Shaping a nanobody against a thioredoxin family protein

A tyrosine sits on a helix of the target, a thioredoxin family protein from Erysipelothrix sp., offering a binder both a ring to lean on and a hydroxyl for hydrogen bonding. Here a nanobody is modelled against the surface around it. All structures and outcomes are computed, so each verdict reflects a prediction rather than a measured affinity.

Target sequence: MKTLLFPTGKHLVEVPCNTCDATYSLSEVAHRVAQKFENIEYHLLPMDEQLPEIAKAWDVTQVPALVLIDEGEIVGKVHGYQPDEILELYIQAKMKEEIY

Starting nanobody: EVQLVESGGGLVQPGGSLRLSCAASGRISNILAMGWYRQAPGKGRELVAGIVWEDDRKGYADSVKGRFTISRDNAKNTLYLQMNSLRPEDTAVYYCAFLEEGEGGDFFGIRAYWGQGTLVTVSS

Backbone model:
Amino acid sequence: MKTLLFPTGKHLVEVPCNTCDATYSLSEVAHRVAQKFENIEYHLLPMDEQLPEIAKAWDVTQVPALVLIDEGEIVGKVHGYQPDEILELYIQAKMKEEIY
Amino acid sequence: EVQLVESGGGLVQPGGSLRLSCAASGRISNILAMGWYRQAPGKGRELVAGIVWEDDRKGYADSVKGRFTISRDNAKNTLYLQMNSLRPEDTAVYYCAFLEEGEGGDFFGIRAYWGQGTLVTVSS
Repeated sequence: MKTLLFPTGKHLVEVPCNTCDATYSLSEVAHRVAQKFENIEYHLLPMDEQLPEIAKAWDVTQVPALVLIDEGEIVGKVHGYQPDEILELYIQAKMKEEIY
Repeated sequence: EVQLVESGGGLVQPGGSLRLSCAASGRISNILAMGWYRQAPGKGRELVAGIVWEDDRKGYADSVKGRFTISRDNAKNTLYLQMNSLRPEDTAVYYCAFLEEGEGGDFFGIRAYWGQGTLVTVSS
């Protein structure tokens, strides 16, 4: 699936959930894990009027979600909390990266 | 229903070698990747080595590169970790994991299956 929002580079893009328990923040996990890869950037989509349309276009049916984008291609999607070490292997597989 | 069983852990002197095995039983319909993890006392669980199902691409943590080798035997549904030149800091419980992805690349994300762990102790 292609997207115009992140046309180049590697991105971890969070589609947020405003009603979820803050103790298990996907944002903190995604930010930490992205730092372990040299060329992957983390982004949190703003909670504005465009968010539902983006989620629909990306076929994101449950939130919070982390969408993996490589050169404009959606290569993976993860819903909900994932431990750092599981997400690391998932990214390695989906984005052809090694961890440091 | 899926079960992973690690074996091969034990006590070994520094500089020694061990070979860990992880046998999978049951059905996993869409394996994405497999990995070896370790957890030392008082520390978080860390990825040590991974292998991608589709293309056999391998990755290693810097602390084990050149000493550890991940491999698999698809006919036996078994994952291996050859550990050479072992050091006291390699002492940990080692876990294998198989990562399953939903069919058709669906949004439901990652399902991880874990073994019970096998203890590796590197000491004089």

Residues are numbered sequentially along each chain, without an antibody numbering scheme. The tyrosine, Tyr90, shares a hydrophobic helix face with Ile86, Leu89 and Ala93, flanked by Glu85 and Lys94. The nanobody covers it with its three binding loops, CDR1 to CDR3, and part of its framework. Every replacement is in the nanobody, and each variant is built on and compared with the baseline, the best design so far.

The first variant combines Met34Ile in CDR1 with Glu101Tyr and Phe107Gln in CDR3. Glu101 hydrogen bonds to target Tyr90 and forms a salt bridge with Lys94, while Met34 and Phe107 only graze target Leu89 and His79, respectively. The variant scores below the baseline. Ile34 still grazes Leu89 and Gln107 brushes target Lys77, but Tyr101 finds no lasting partner. The lost charge pair is a likely cost.

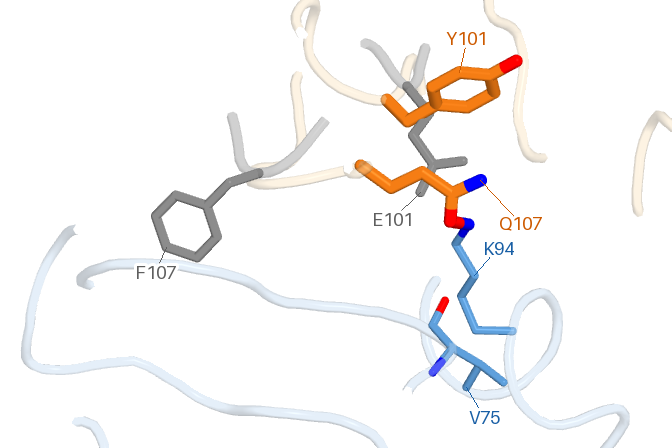
Phe107Gln and Glu101Tyr with target Val75 and Lys94, the old binder overlaid on the new pose; old side chains are gray, new ones orange and target residues blue. In every panel, a dashed line is a polar contact in that particular model; some don't hold up in repeat predictions, and the text doesn't count them.

Next come Phe107Val and Gly109Asn, at CDR3 positions that skim the target strand from Lys77 to His79. The modelled interaction is about the same, and the baseline stays. Val107 rests against Lys77 and His79, while Asn109 just reaches target His79 and Gln82. The closer contact at 107 brings no evident net benefit.

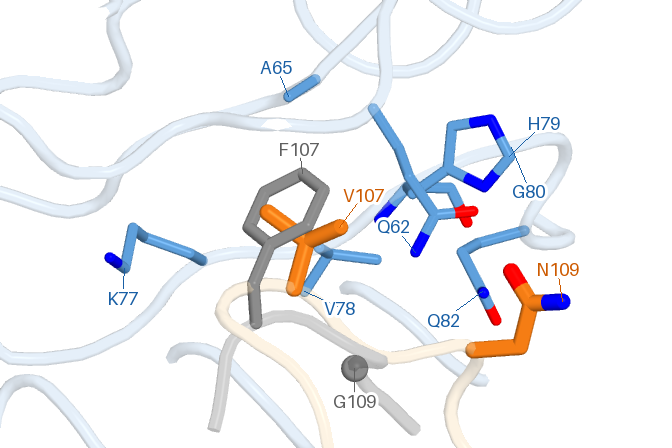
Phe107Val and Gly109Asn with target Lys77, Val78, His79 and Gln82.

Ala33Ile and Gly59Leu enlarge two small residues. Ala33 in CDR1 sits against target Leu89, and Gly59 in CDR2 lightly touches target Gln92 and Glu98. This pair is predicted to bind worse. Ile33 keeps Leu89 and Leu59 meets Gln92, but in the framework, Leu47 loses target Ile99 while Tyr37 gains Leu89. The added bulk may shift how the framework sits.

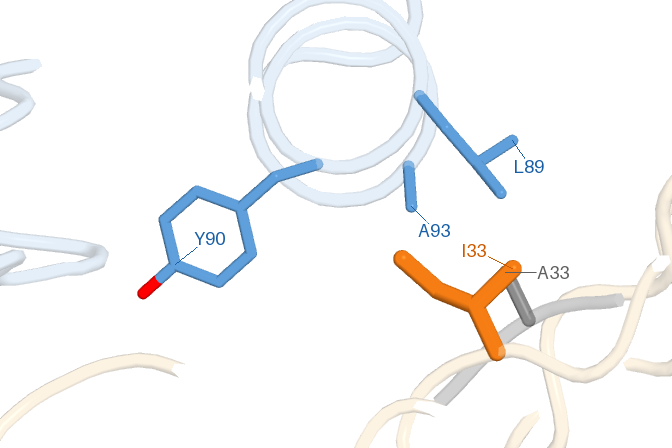
Ala33Ile with target Leu89, Tyr90 and Ala93.

Leu99Val, Glu101Tyr and Phe107Leu all alter CDR3. Leu99 covers target Ile86 and Leu89, Glu101 holds Tyr90 and Lys94, and Phe107 skims His79. The modelled interaction gets much weaker. The shorter Val99 scarcely reaches its partners, Tyr101 again has none, and Leu107 makes only glancing contacts. Losing hydrophobic packing along with the salt bridge probably compounds the damage.

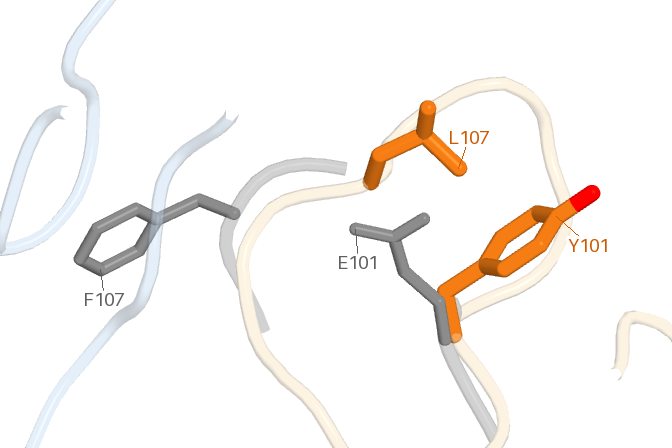
Phe107Leu and Glu101Tyr, the old binder overlaid on the new pose, with no target residue near enough to draw.

Lys58Leu changes a CDR2 residue at the fringe of target Gln92 and Glu98, and Glu101Asp shortens the acid that meets Tyr90 and Lys94. The variant scores about level with the baseline and is not kept. Asp101 retains the salt bridge without the hydrogen bond, and framework Lys65 loses its pairing with Glu98. This suggests that the charge at 101 matters more than the bond to Tyr90.

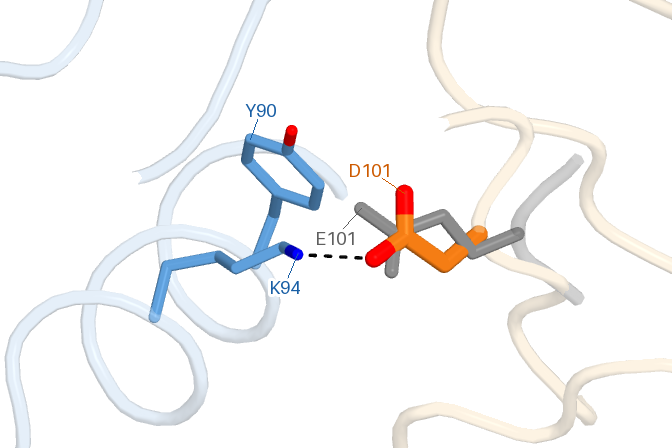
Glu101Asp with target Tyr90 and Lys94.

Leu99Phe and Ile110Val resize two CDR3 side chains, the first lying on target Ile86 and Leu89, the second on Gln82, Ile86 and Tyr90. Predicted binding is far worse. Phe99 keeps both partners, but Val110 hardly reaches its own, and binder Leu47 and Lys65 lose contacts. A larger ring may prop the surfaces apart while the smaller valine leaves a gap.

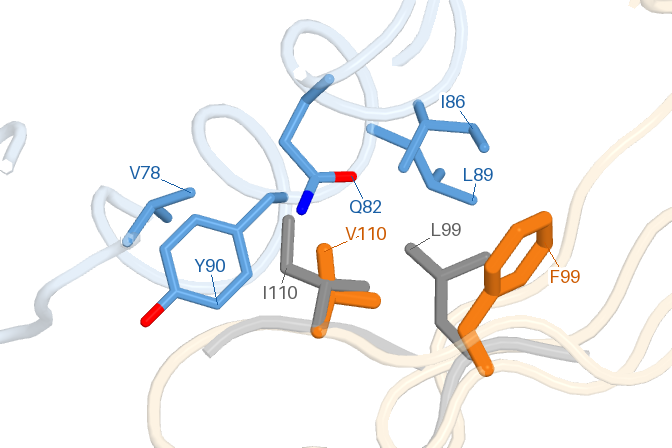
Ile110Val and Leu99Phe with target Gln82, Ile86, Leu89 and Tyr90.

Met34Lys, Arg57Phe and Gly104Phe put one change in each loop. Arg57 hydrogen bonds to the backbone of target Gln92 and Ala93 and lies against Lys96. Met34 grazes Leu89, and Gly104 has no stable contact. This variant scores above the baseline and replaces it. Phe57 lies against Gln92 and Lys96, while Lys34 and Phe104 add no direct contacts. Elsewhere, binder Asp55 gains a salt bridge to Lys96, the Tyr60 backbone bonds to target Glu98, and Leu99 reaches target Tyr90. Removing a positive charge beside Lys96 may help, though no replacement is tested alone.

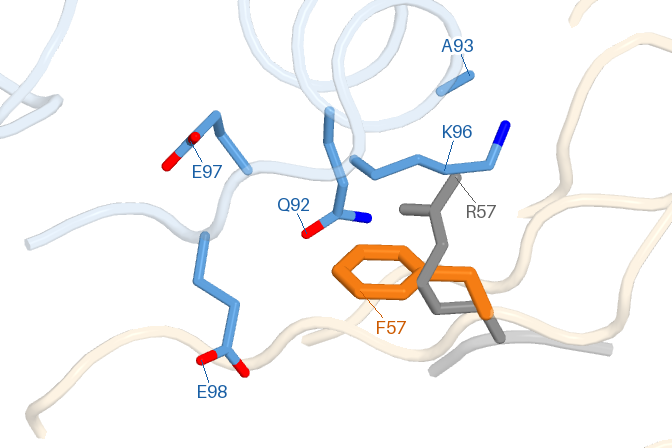
Arg57Phe with target Gln92, Ala93 and Lys96.

Phe57Gly and Lys58Gly remove two CDR2 side chains, one resting on target Gln92 and Lys96, the other just reaching Glu98. The modelled interaction weakens. Gly57 holds nothing steadily, Gly58 stays peripheral, and framework Leu47, Tyr60 and Trp114 all lose contacts. Adjacent glycines probably loosen the loop as well as removing packing surface.

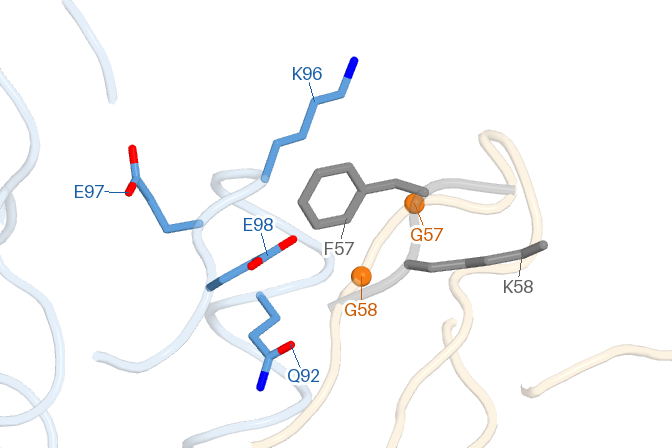
Phe57Gly and Lys58Gly with target Gln92, Lys96, Glu97 and Glu98.

Another variant joins Val52Ile and Gly59Phe in CDR2 with Asp106Ser in CDR3. Val52 touches target Ala93, Gly59 skims Gln92 and Glu98, and the Asp106 backbone bonds to target Gln62. It scores below the baseline. Each new side chain adds target contacts: Ile52 with Lys96, Phe59 with Leu89, Gln92 and Glu98, and Ser106 with Gln62. Yet binder Tyr60 loses its bond, and Leu47 leaves target Glu88 and Ile99. As with leucine earlier, bulk at 59 seems to disturb the framework's fit.

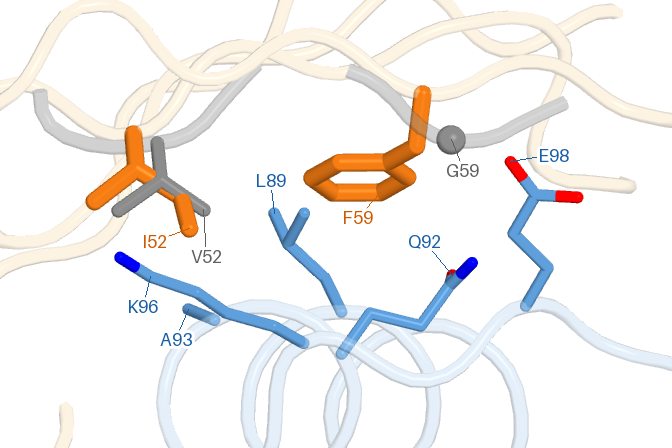
Val52Ile and Gly59Phe with target Leu89, Gln92, Ala93, Lys96 and Glu98.

Val52Ala trims the residue on target Ala93, and Phe108Ser changes a CDR3 residue whose backbone bonds to target His79. The pair is predicted to bind better, and both are carried forward. Ala52 still reaches Ala93, while Ser108 bonds to the His79 backbone through both its own backbone and its hydroxyl. Binder Tyr37 gains target Leu89, and Phe104 settles against target Gln62. A small polar residue may suit the strand's exposed backbone, although Ala52 could share the credit.

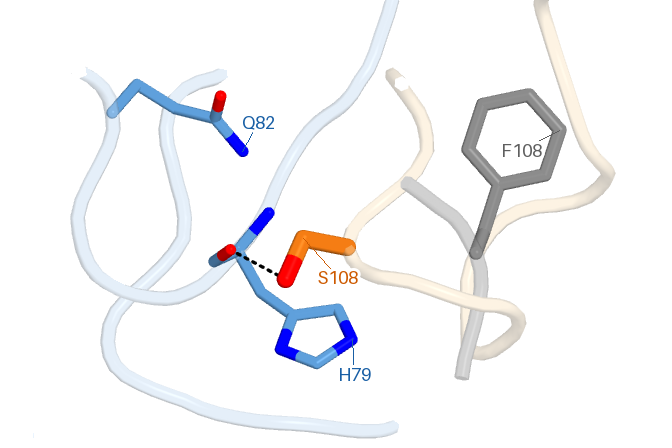
Phe108Ser with target His79 and Gln82, the old binder overlaid on the new pose.

Gly50Leu and Ala112Ser follow. Gly50 in CDR2 is in faint contact with target Leu89 and Gln92, and Ala112 in CDR3 sits on Ile86. The result falls far below the baseline. Leu50 presses on both its neighbours and Ser112 keeps Ile86, but binder Leu47 loses target Glu88 and Phe104 loses Gln62. There may be too little room for a side chain at 50.

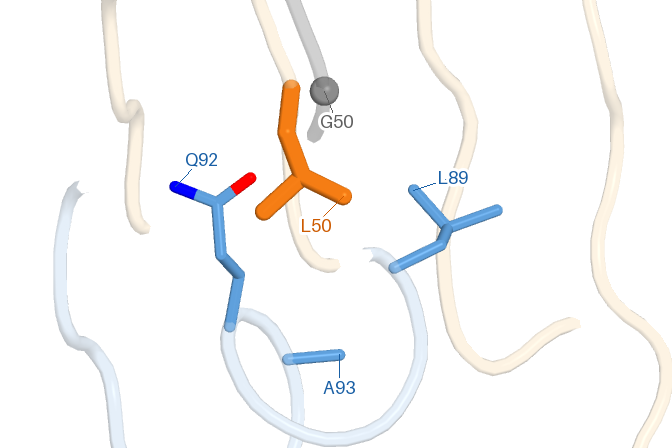
Gly50Leu with target Leu89, Gln92 and Ala93.

Gly50Asp changes the same glycine, this time with Phe104Tyr. In the baseline, Phe104 lies in a second target patch formed by Val60, Thr61, Gln62, Ala65 and Lys77 to His79. The modelled interaction becomes far weaker. Asp50 meets Leu89 and hydrogen bonds to Gln92, but binder Tyr37 and Leu47 lose Leu89, and Tyr104 has no settled contact. Crowding a charge against a hydrophobic residue is probably costly, as is vacating the second patch.

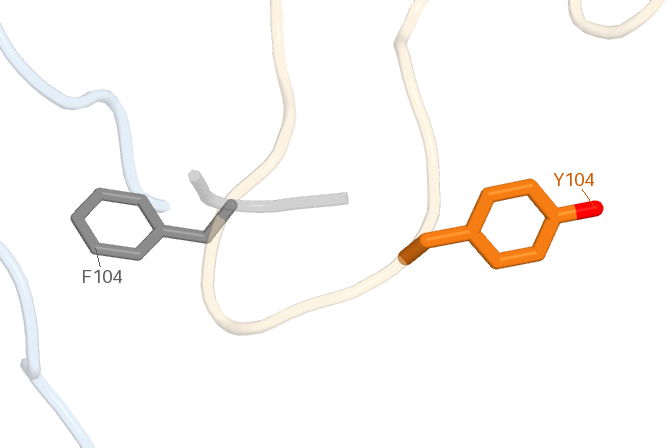
Phe104Tyr, the old binder overlaid on the new pose, with no target residue within drawing range.

Phe104Asp and Ile110Gln make two hydrophobic residues polar. Phe104 occupies that second patch, and Ile110 spans target Val78, Ile86 and Tyr90. The variant is predicted to bind worse. Asp104 makes no lasting contact and Gln110 merely brushes target Gln82. Binder Asp106 picks up target Lys77 and His79, apparently too little to make up for the uncovered hydrophobic surface.

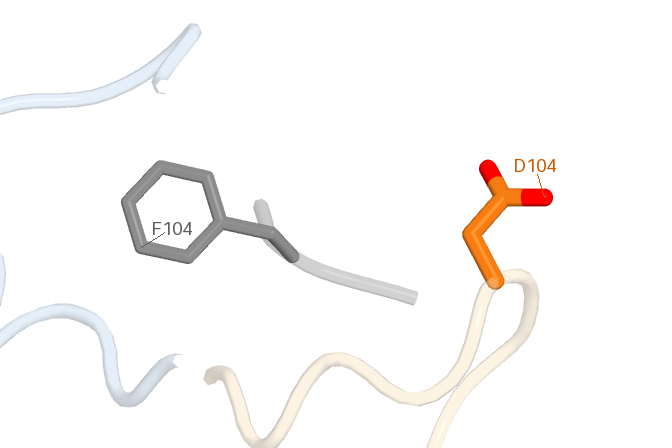
Phe104Asp, the old binder overlaid on the new pose, with no target residue close enough to show.

Asp106Gly removes a side chain that now has no steady partner, and Ile110Leu reshapes the one on target Val78, Ile86 and Tyr90. The modelled interaction gets stronger, making this the baseline. Leu110 keeps the same partners, and Gly106 grazes target Lys77. Binder Phe107 gains target Val60 and Ala65, and framework Arg45 pairs with Glu85, although binder Tyr37, Leu99 and Phe104 give up some packing. Glycine's flexibility may let CDR3 seat Phe107, but its effect cannot be separated from that of Leu110.

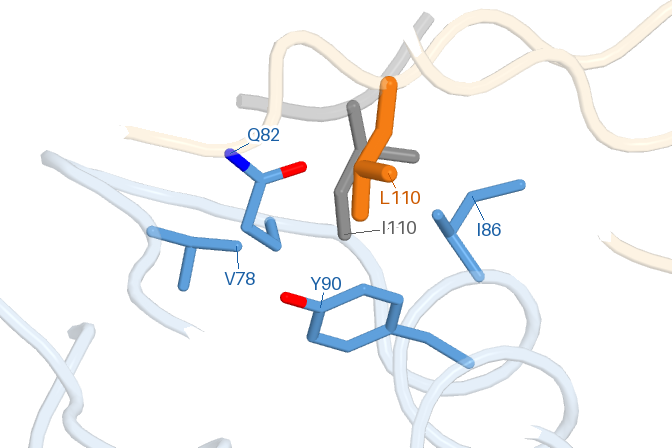
Ile110Leu with target Val78, Gln82, Ile86 and Tyr90.

Phe107Val and Gly109Asn return in this new setting, where Phe107 covers most of the second patch and Gly109 has no stable contact. Predicted binding is essentially unchanged, so the baseline stands. Val107 keeps much of the patch but misses target Ala65 and Val78, and Asn109 stays free. Binder Glu101 and Gly106 gain hydrogen bonds while Arg45 and Ser108 lose contacts, changes that may roughly cancel.

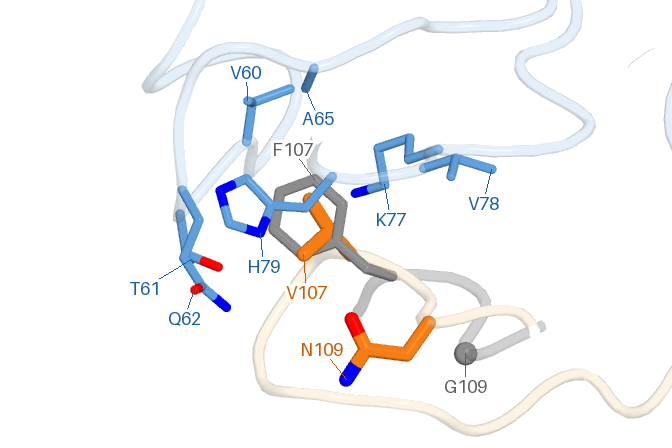
Phe107Val and Gly109Asn with target Val60, Gln62, Ala65 and Lys77 to His79.

Lys58Tyr, Leu99Ala and Ala112Val come together. Lys58 skims target Glu98, Leu99 rests on Leu89 and Tyr90, and Ala112 sits on Ile86. The variant scores far below the baseline. No reliable arrangement of the complex emerges, so contacts cannot explain the result, though it fits the earlier declines when Leu99 is replaced.

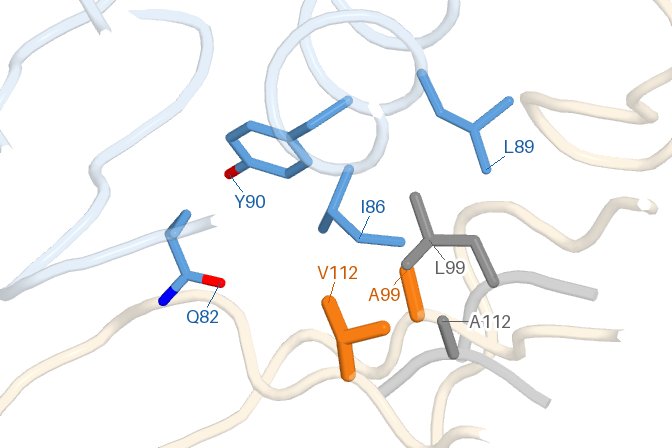
Leu99Ala and Ala112Val with target Gln82, Ile86, Leu89 and Tyr90.

Phe57Tyr and Phe107Thr each introduce a hydroxyl, where Phe57 leans on target Lys96 and Phe107 fills the second patch. The modelled interaction is weaker. Tyr57 keeps Lys96 and bonds to its backbone, while Thr107 bonds to target Gln62 but leaves the rest of the patch. Binder Ser108 also loses its bonds to target Lys77 and Tyr90. The new hydrogen bonds apparently do not repay these losses.

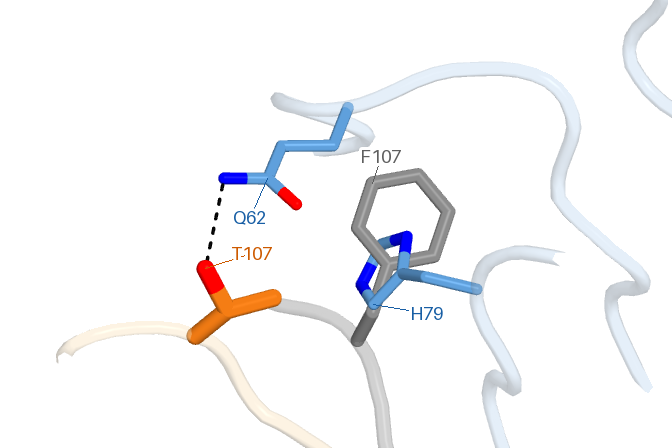
Phe107Thr with target Gln62 and His79, the old binder overlaid on the new pose.

The best design carries Met34Lys, Val52Ala, Arg57Phe, Gly104Phe, Asp106Gly, Phe108Ser and Ile110Leu. It is predicted to bind far better than the start, with a confidently modelled interface.

Its sequence: EVQLVESGGGLVQPGGSLRLSCAASGRISNILAKGWYRQAPGKGRELVAGIAWEDDFKGYADSVKGRFTISRDNAKNTLYLQMNSLRPEDTAVYYCAFLEEGEFGGFSGLRAYWGQGTLVTVSS

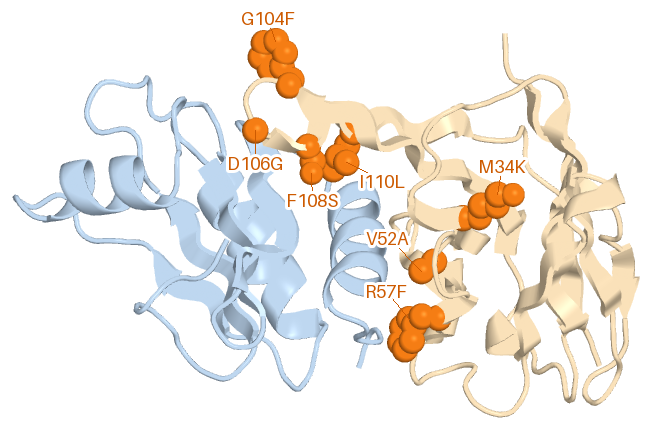
The final complex, with the target pale blue, the binder pale orange and side chains that differ from the start as orange spheres.

Because the replacements come in groups, the lessons are inferences. The predictions favor closely fitted hydrophobic side chains over target Ile86, Leu89, Tyr90 and Ala93, supplied here by leucines at binder positions 32, 47, 99 and 110 and alanines at 33, 52 and 112. Around them they favor complementary charges, especially an acid at 101 for target Lys94, with binder Asp55, Arg45 and Lys65 meeting target Lys96, Glu85 and Glu98, respectively. Phenylalanine at 57 suits the long side chain of Lys96.

At the second patch, the predictions favor a hydrophobic CDR3 residue, with phenylalanine or valine serving at 107, between a flexible glycine at 106 and a hydrogen-bonding serine at 108. They disfavor resizing binder Leu99, shortening 110 or making it polar, removing the acid at 101, and filling the space at Gly50 or Gly59, where added contacts repeatedly come with lost framework packing.